# Editing a minibinder against an SprT domain-containing protein

The target was an SprT domain-containing protein from a Bacillota bacterium.

Target sequence: MDNKPTNETYTEFQTAYDFFNRELFNNQLPDCLITYQRKAKTKGYFADGRFENTENGQIIDEIAMNPDYFSGENISPKTILSTLVHEMCHLWQKYHGNPGRNRYHNQEWADMMVRVGLHPTDDGTLNGKMTGDRVSHLIIMSGAFEQVCDQLLEKIKIAWVDRWTGVALQSGLKPKNKAKYVCPVCRLNVWGKSGISILCGNCKCKLVEIKLK

Starting binder sequence: SMEKAMEAMMEFFPLNMRNFMKRYGGSPDFPEKLRRFMERFMELAEEQMARQMRKEAGIPPDEWEFH

The predicted pose of the binder on its target:
Amino acid sequence: MDNKPTNETYTEFQTAYDFFNRELFNNQLPDCLITYQRKAKTKGYFADGRFENTENGQIIDEIAMNPDYFSGENISPKTILSTLVHEMCHLWQKYHGNPGRNRYHNQEWADMMVRVGLHPTDDGTLNGKMTGDRVSHLIIMSGAFEQVCDQLLEKIKIAWVDRWTGVALQSGLKPKNKAKYVCPVCRLNVWGKSGISILCGNCKCKLVEIKLK
Amino acid sequence: SMEKAMEAMMEFFPLNMRNFMKRYGGSPDFPEKLRRFMERFMELAEEQMARQMRKEAGIPPDEWEFH
Repeated sequence: MDNKPTNETYTEFQTAYDFFNRELFNNQLPDCLITYQRKAKTKGYFADGRFENTENGQIIDEIAMNPDYFSGENISPKTILSTLVHEMCHLWQKYHGNPGRNRYHNQEWADMMVRVGLHPTDDGTLNGKMTGDRVSHLIIMSGAFEQVCDQLLEKIKIAWVDRWTGVALQSGLKPKNKAKYVCPVCRLNVWGKSGISILCGNCKCKLVEIKLK
Repeated sequence: SMEKAMEAMMEFFPLNMRNFMKRYGGSPDFPEKLRRFMERFMELAEEQMARQMRKEAGIPPDEWEFH
């Protein structure tokens, strides 16, 4: 078997898409084009009608996966594939539901996420908002997605990850030495280097340092 | 608040347990699967408490938007 990295990667994501479409969406989703796209602070996205076939004019949608988020602490093939299903819920909504504007996460989308086994949250907590412009998700334990994904991962893997971006994310996007400072009286927040002294201009008190990690 | 976070966890548990029972309730290795499920749920609860503490301290969430 010829295991060229491009073919391998494309085949694994297409296999995952077809499997999730069958098992989670009753084969109701049309074909789309899965791409790698690097967009800051975005694990993936759905773009309506992004691609056109140059021979027959057919227009299809894009599901973009951001390889910047394929490596790092707490990243696994399961979490990567949950991003794919997150975007498939937007695709489902385009063809079978009523999407909001500009990829807004409305209640209909959130209900479909829960139905396929993903719990929407805007801040990573269970009591976070399930709708809005900036919504991520948690995997529901033993729910539909987790069961289907565990079966899928017996057959496929995400073999290729971006080794450069994982190092950059750890060192640049979320620096471990950055500290938060909070005024104990008015709760003014300031972010800066660890070990500095900051005085609140209004309350005349020293801000308390809270390290981010 | 931490109290609201605990309430969310207590409400989330029956949902996860219902899913678990629907999928594994007749399994021959049910006691071992149940033990594993409980371990995973306790790990989730710990993580959720840690995230709630960071949220109340005003630390931005680790996760980024999917759009």

All structures and all gains or losses in binding were computed, and none was checked by experiment.

## Mutant 1: N16H and G58A

The first parent, meaning the best design so far, was the starting binder. Its Asn16 lay against target Met141 and hydrogen-bonded to that residue's backbone, while its Gly58 grazed target Lys180 and Trp191. Together, N16H and G58A were predicted to be deleterious. The mutant could not be placed reliably on the target, so the cause remained unclear.

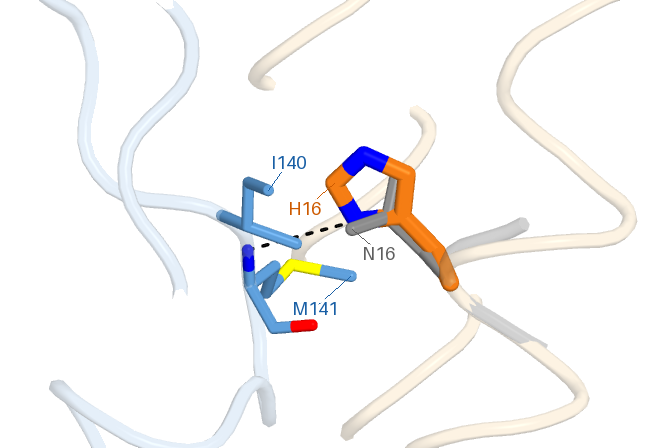
N16H is shown near target Ile140 and Met141, with the old side chain gray, the new one orange and target residues blue. These views use one predicted model apiece and draw its polar contacts as dashes; some don't hold up in repeat predictions, and the text doesn't count them.

## Mutant 2: M9Q and E63M

Binder Met9, in helix 1, rested on target Leu126, and Glu63, in the binder's tail, brushed target Lys43. The edits were predicted to be neutral and were not kept. Gln9 still met Leu126, and Met63 reached target Asp123, Gly124 and Ser136. Losses elsewhere, including binder Phe12's contact with target Ile140, may have offset this gain.

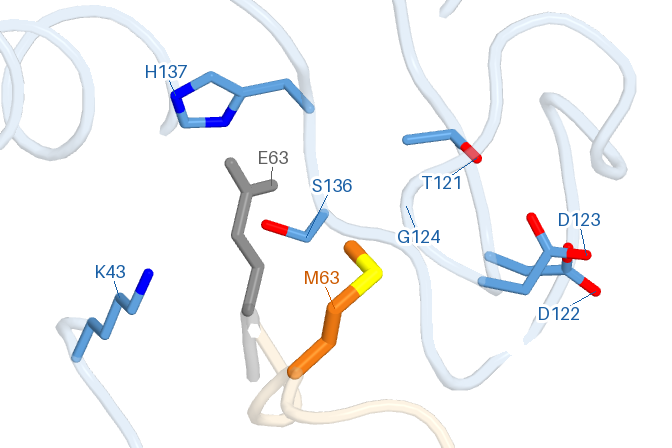
E63M is shown with target Lys43, Asp123, Gly124 and Ser136.

## Mutant 3: F12Y, R51M and Q52R

Binder Phe12 sat against target Leu126 and Ile140. In the binder's helix 2, Arg51 hydrogen-bonded to the backbone of target Gly124, and Gln52 skimmed target Thr125 and Asn127. This combination was predicted to be deleterious and gave no dependable pose. A hydroxyl may suit the hydrophobic patch poorly, but F12Y was not tested alone.

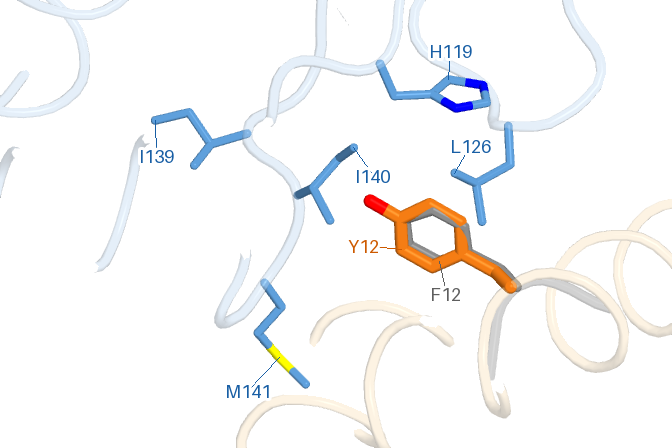
F12Y is shown with target His119, Leu126 and Ile140.

## Mutant 4: P14A and R23Y

In the binder's helix 1, Pro14 had no consistent target contact, and Arg23 leaned on target Gln147. The pair was predicted to be strongly beneficial, and this mutant became the parent.

Ala14 also stayed clear of the target, and Tyr23 kept the Gln147 contact. Binder Lys55 gained hydrogen bonds to target Thr125 and Asn127, while binder Arg51 lost its bond to target Gly124. Proline interrupts a helix's backbone hydrogen bonds, so alanine may have steadied helix 1, although the edits were not separated.

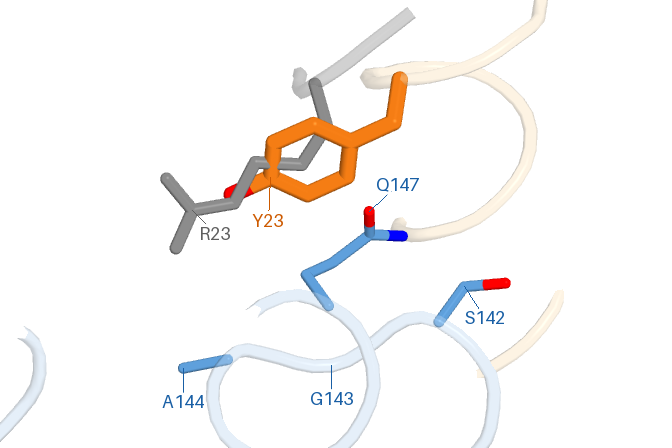
R23Y is shown with target Ser142, Gly143 and Gln147.

## Mutant 5: K4P, A8E and F37Y

Binder Lys4 grazed target Asn127, binder Ala8 met target Leu126 and Asn127, and binder Phe37 lay on target Met141. Replacing all three was predicted to be deleterious. Pro4 made no lasting contact, Glu8 lost Leu126, and Tyr37 retained Met141. A proline within a helix and a charge beside a leucine were both plausible costs.

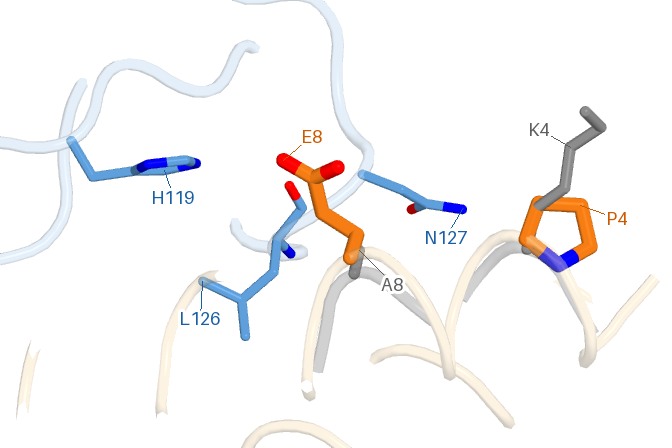
A8E and K4P are shown with target His119, Leu126 and Asn127.

## Mutant 6: K4A and F12M

The parent's Lys4 only brushed target Asn127, whereas its Phe12 spanned target His119, Leu126 and Ile140. The mutant was predicted to be deleterious. Ala4 kept the light contact, but Met12 lost Ile140, and hydrogen bonds from binder Asn16 to target Met141 and from binder Lys55 to Asn127 disappeared. A flexible chain probably filled this patch less well than the phenyl ring.

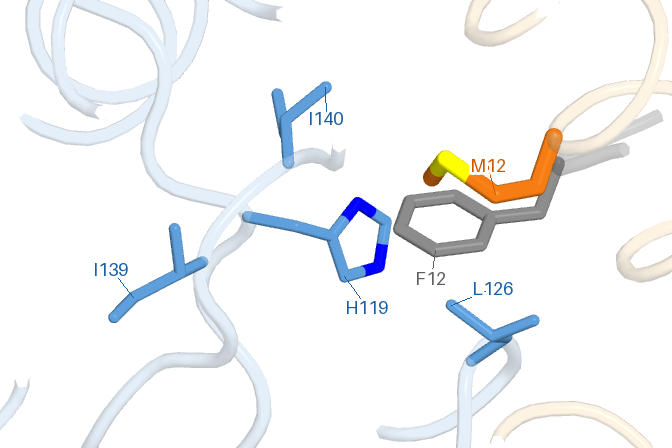
F12M is shown with target His119, Leu126 and Ile140.

## Mutant 7: F12I and F66A

Binder Phe12 was replaced again, now with binder Phe66, which covered target Asp122, Asp123, Arg134, Val135 and Ser136. The predicted effect was strongly deleterious. Ile12 reached only target Leu126, and Ala66 only Arg134. Binder Leu15 also left target Ile140, and binder Asn16 lost its hydrogen bond. Removing both rings likely cost too much packing, and branched isoleucine may have fitted helix 1 poorly.

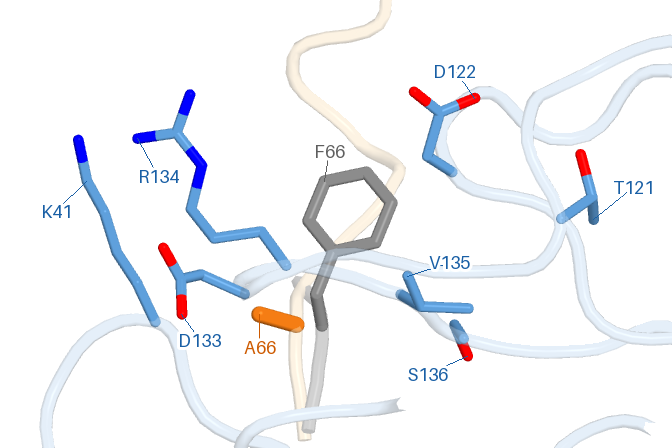
F66A is shown with target Asp122, Arg134, Val135 and Ser136.

## Mutant 8: Y23R, F41W and F66M

Binder Tyr23 touched target Gln147, binder Phe41 touched target Met141, and binder Phe66 covered the patch around target Arg134. These edits were predicted to be beneficial, and all three passed into the new parent.

Arg23 kept Gln147, Trp41 only grazed Met141, and Met66 held only Arg134. Binder Arg51 regained its bond to target Gly124, but the thinner contacts at the edited sites did not explain the gain. Neither Tyr23 nor Phe66 appeared indispensable.

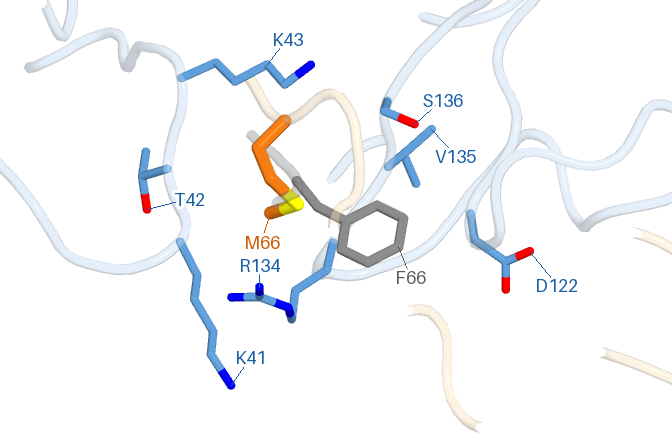
F66M is shown with target Asp122, Arg134, Val135 and Ser136.

## Mutant 9: Q48S and K55M

Binder Gln48 hydrogen-bonded to the target backbone at Gly124 and Leu126. Binder Lys55 formed a salt bridge with target Asp123 and hydrogen bonds with target Thr125 and Asn127. Changing both was predicted to be strongly deleterious.

Ser48 reached only Leu126, Met55 merely rested on Asp123, and binder Arg51 lost its bond to Gly124. Serine was probably too short to bridge this target loop, and methionine lacked the charged amine that lysine had offered it.

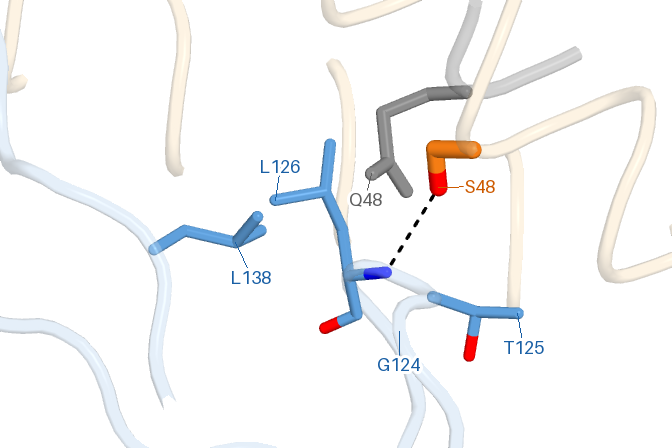
Q48S is shown with target Gly124, Thr125 and Leu126.

## Mutant 10: Y24N and M66H

Binder Tyr24 skimmed target Ser142, and binder Met66 lay against target Arg134. The change was predicted to be neutral, so the parent stayed. Asn24 had no stable contact, His66 added a hydrogen bond to Arg134, and binder Glu63 formed a salt bridge with target Lys43. Such polar pairs may gain little when they compete with water.

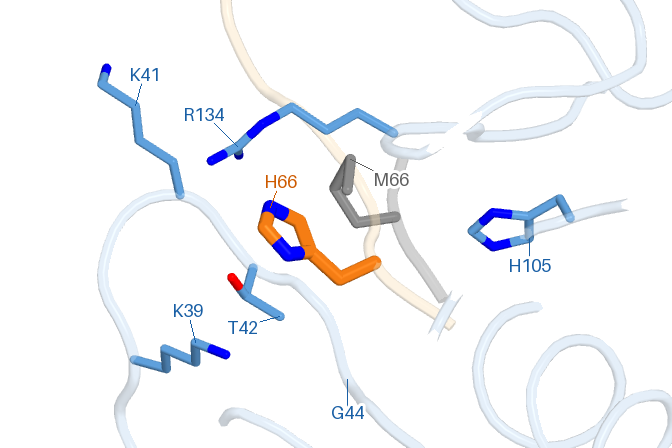
M66H is shown near target Lys41, His105 and Arg134, with the old binder overlaid on the new pose.

## Mutant 11: N16S and E56M

Binder Asn16 bonded to the backbone of target Met141, and the backbone of binder Glu56 bonded to target Arg187. The mutant was predicted to be neutral and was set aside. Ser16 only brushed target Met141 and Ser142, and Met56 had no persistent contact. Binder Trp41 and Leu44 settled onto Met141, perhaps compensating for the lost bonds.

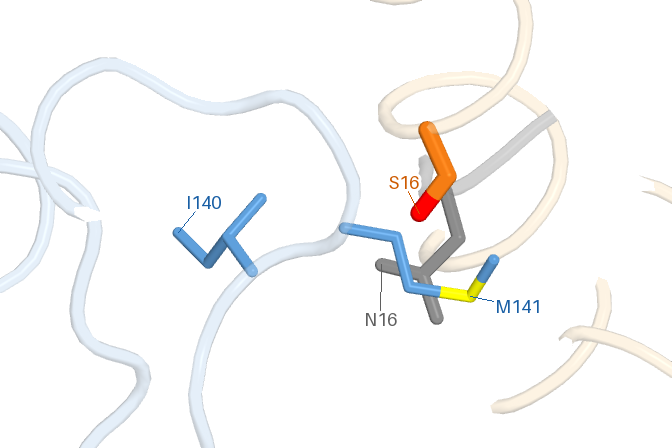
N16S is shown with target Ile140 and Met141.

## Mutant 12: R23N and W64S

Binder Arg23 contacted target Gln147, and binder Trp64 lay over target Asp123 and Gly124. With these edits predicted to be neutral, the parent was unchanged. Asn23 kept Gln147 and bonded to the backbone of target Ser142. Ser64 moved to target Tyr69, and binder Glu63 paired with target Lys41, suggesting that the tail could trade one set of contacts for another.

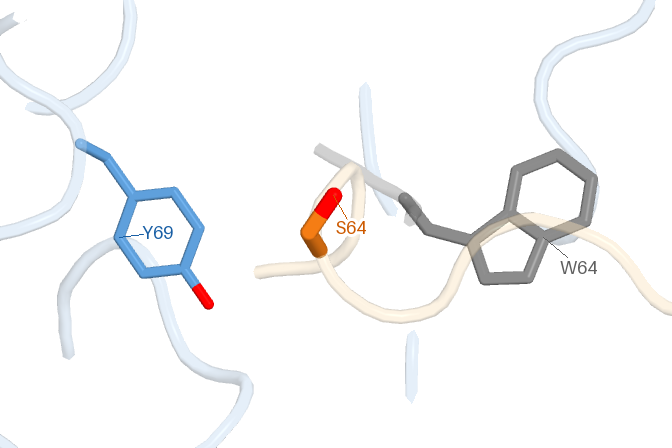
W64S is shown near target Tyr69, with the old binder overlaid on the new pose.

## Mutant 13: F37M and W64H

Binder Phe37 pressed on target Met141, and binder Trp64 on target Asp123 and Gly124. This pair was predicted to be deleterious. Met37 scarcely reached Met141, while His64 hydrogen-bonded to target Tyr69. Because a similar tail shift was tolerated in mutant 12, losing the ring at position 37 seemed the likelier cause.

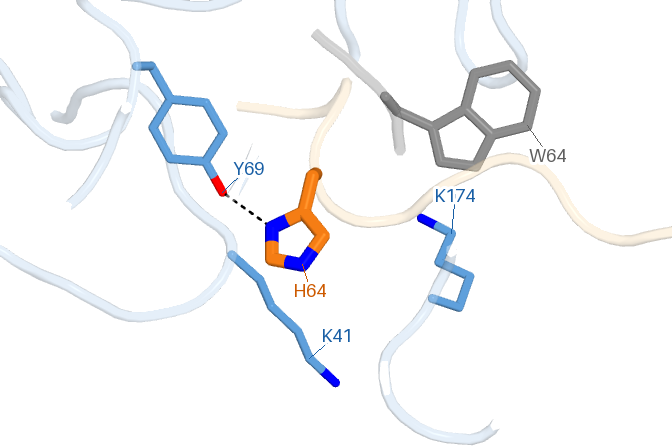
W64H is shown near target Lys41, Tyr69 and Lys174, with the old binder overlaid on the new pose.

## Mutant 14: A8E, R40L and P60D

Binder Ala8 met target Leu126 and Asn127, and binder Pro60 had no regular partner. Binder Arg40 lay along target Met141 and formed a salt bridge with target Glu146, despite the nearby positive charge of target Lys78. The set was predicted to be strongly deleterious, and no reliable complex emerged. Leucine could not supply the salt bridge, a possible cause, though A8E had also appeared in an unfavorable mutant.

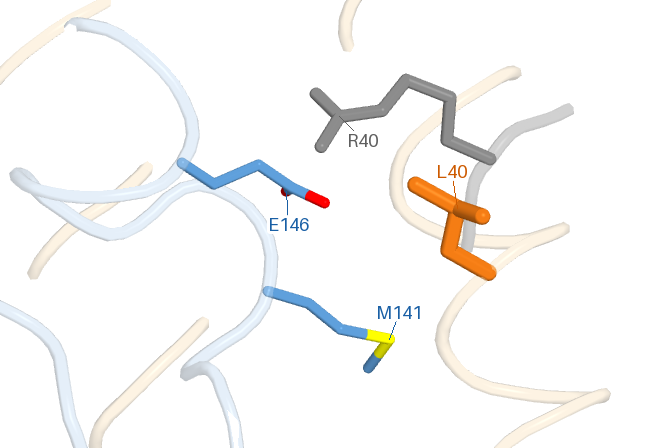
R40L is shown with target Met141 and Glu146.

## Mutant 15: N16L, R40W and E65Q

Binder Asn16 and Arg40 made polar links to target Met141 and Glu146, respectively. Binder Glu65 touched target Lys43 and bonded through its backbone to target Ser136. The prediction was strongly deleterious, with the binder's position left uncertain. Replacing both polar links around Met141 with hydrophobic side chains may have been responsible, but no single edit could be blamed.

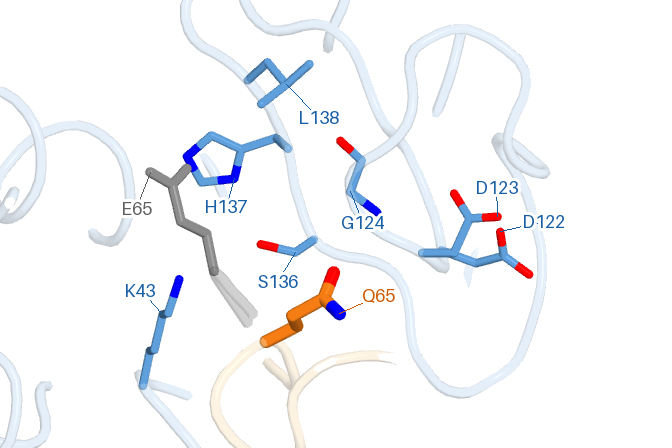
E65Q is shown with target Lys43, Asp123 and Ser136.

## Mutant 16: Y24F and M66Y

Binder Tyr24 lightly touched target Ser142, and binder Met66 rested on target Arg134. The edits were predicted to be beneficial and were carried forward as the new parent.

Phe24 and Tyr66 kept the same partners, while binder Arg23 gained a hydrogen bond to Ser142 and a salt bridge with target Asp150. An aromatic ring may have suited Arg134's flat, charged group, and Phe24 may have helped reposition its neighbor. Neither effect was isolated.

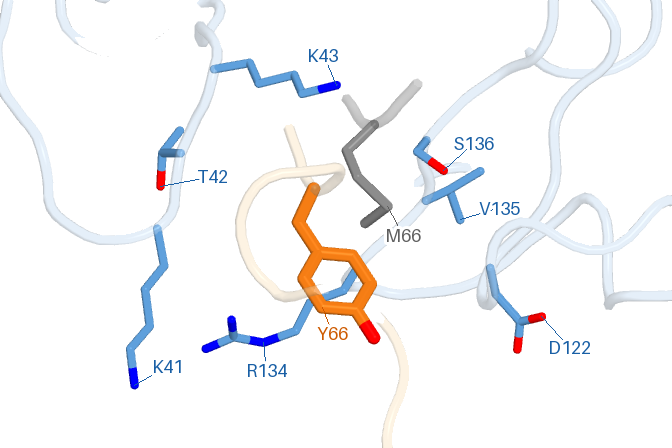
M66Y is shown with target Lys43, Asp122, Arg134 and Ser136.

## Mutant 17: N16A and A50E

Binder Asn16 still bonded to the backbone of target Met141, while binder Ala50 made no sustained contact. This mutant was predicted to be deleterious. Ala16 touched Met141 without the hydrogen bond, Glu50 grazed target Lys180 and Lys211, and binder Arg23 lost target Ser142. The combined losses may have mattered, but serine had been tolerated at position 16, so Glu50 could also have contributed.

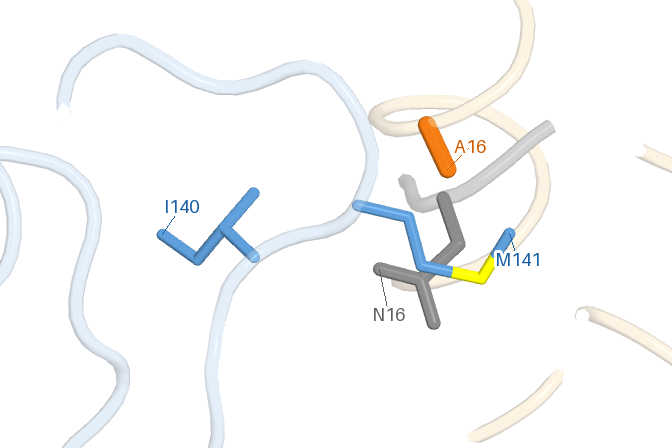
N16A is shown with target Ile140 and Met141.

## The final design

Mutant 16 was the best design overall. Its net edits, P14A, Y24F, F41W and F66Y, were together predicted to be strongly beneficial relative to the start, and its interface was modelled with confidence.

Final sequence: SMEKAMEAMMEFFALNMRNFMKRFGGSPDFPEKLRRFMERWMELAEEQMARQMRKEAGIPPDEWEYH

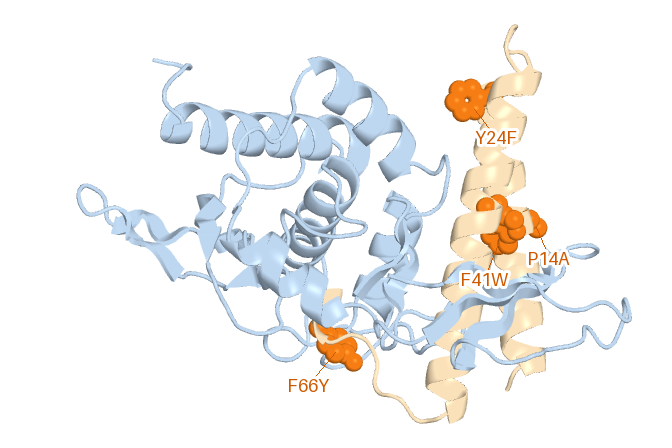
The final complex is shown with the target pale blue, the binder pale orange and the side chains changed from the start as orange spheres.

## What this target wants from a binder

The predictions favored hydrophobic cover for target Leu126, Ile140 and Met141. On the binder, this meant a small residue at position 8, phenylalanine at 12 and 37, and support from Leu15 and Leu44.

They also favored long polar side chains around that patch: binder Gln48 and Lys55 for the target loop from Asp123 to Asn127, and binder Arg40 for target Glu146. A compact polar residue, asparagine or serine, suited binder position 16. The best design placed its Arg23 by target Asp150 and its Tyr66 on target Arg134, although both positions accepted alternatives.

Because edits always came in groups, the cautions remained inferences. The predictions argued against proline in helix 1, glutamate at position 8, replacing Phe12 or Phe37, shortening Gln48, and exchanging Arg40 or Lys55 for hydrophobic residues.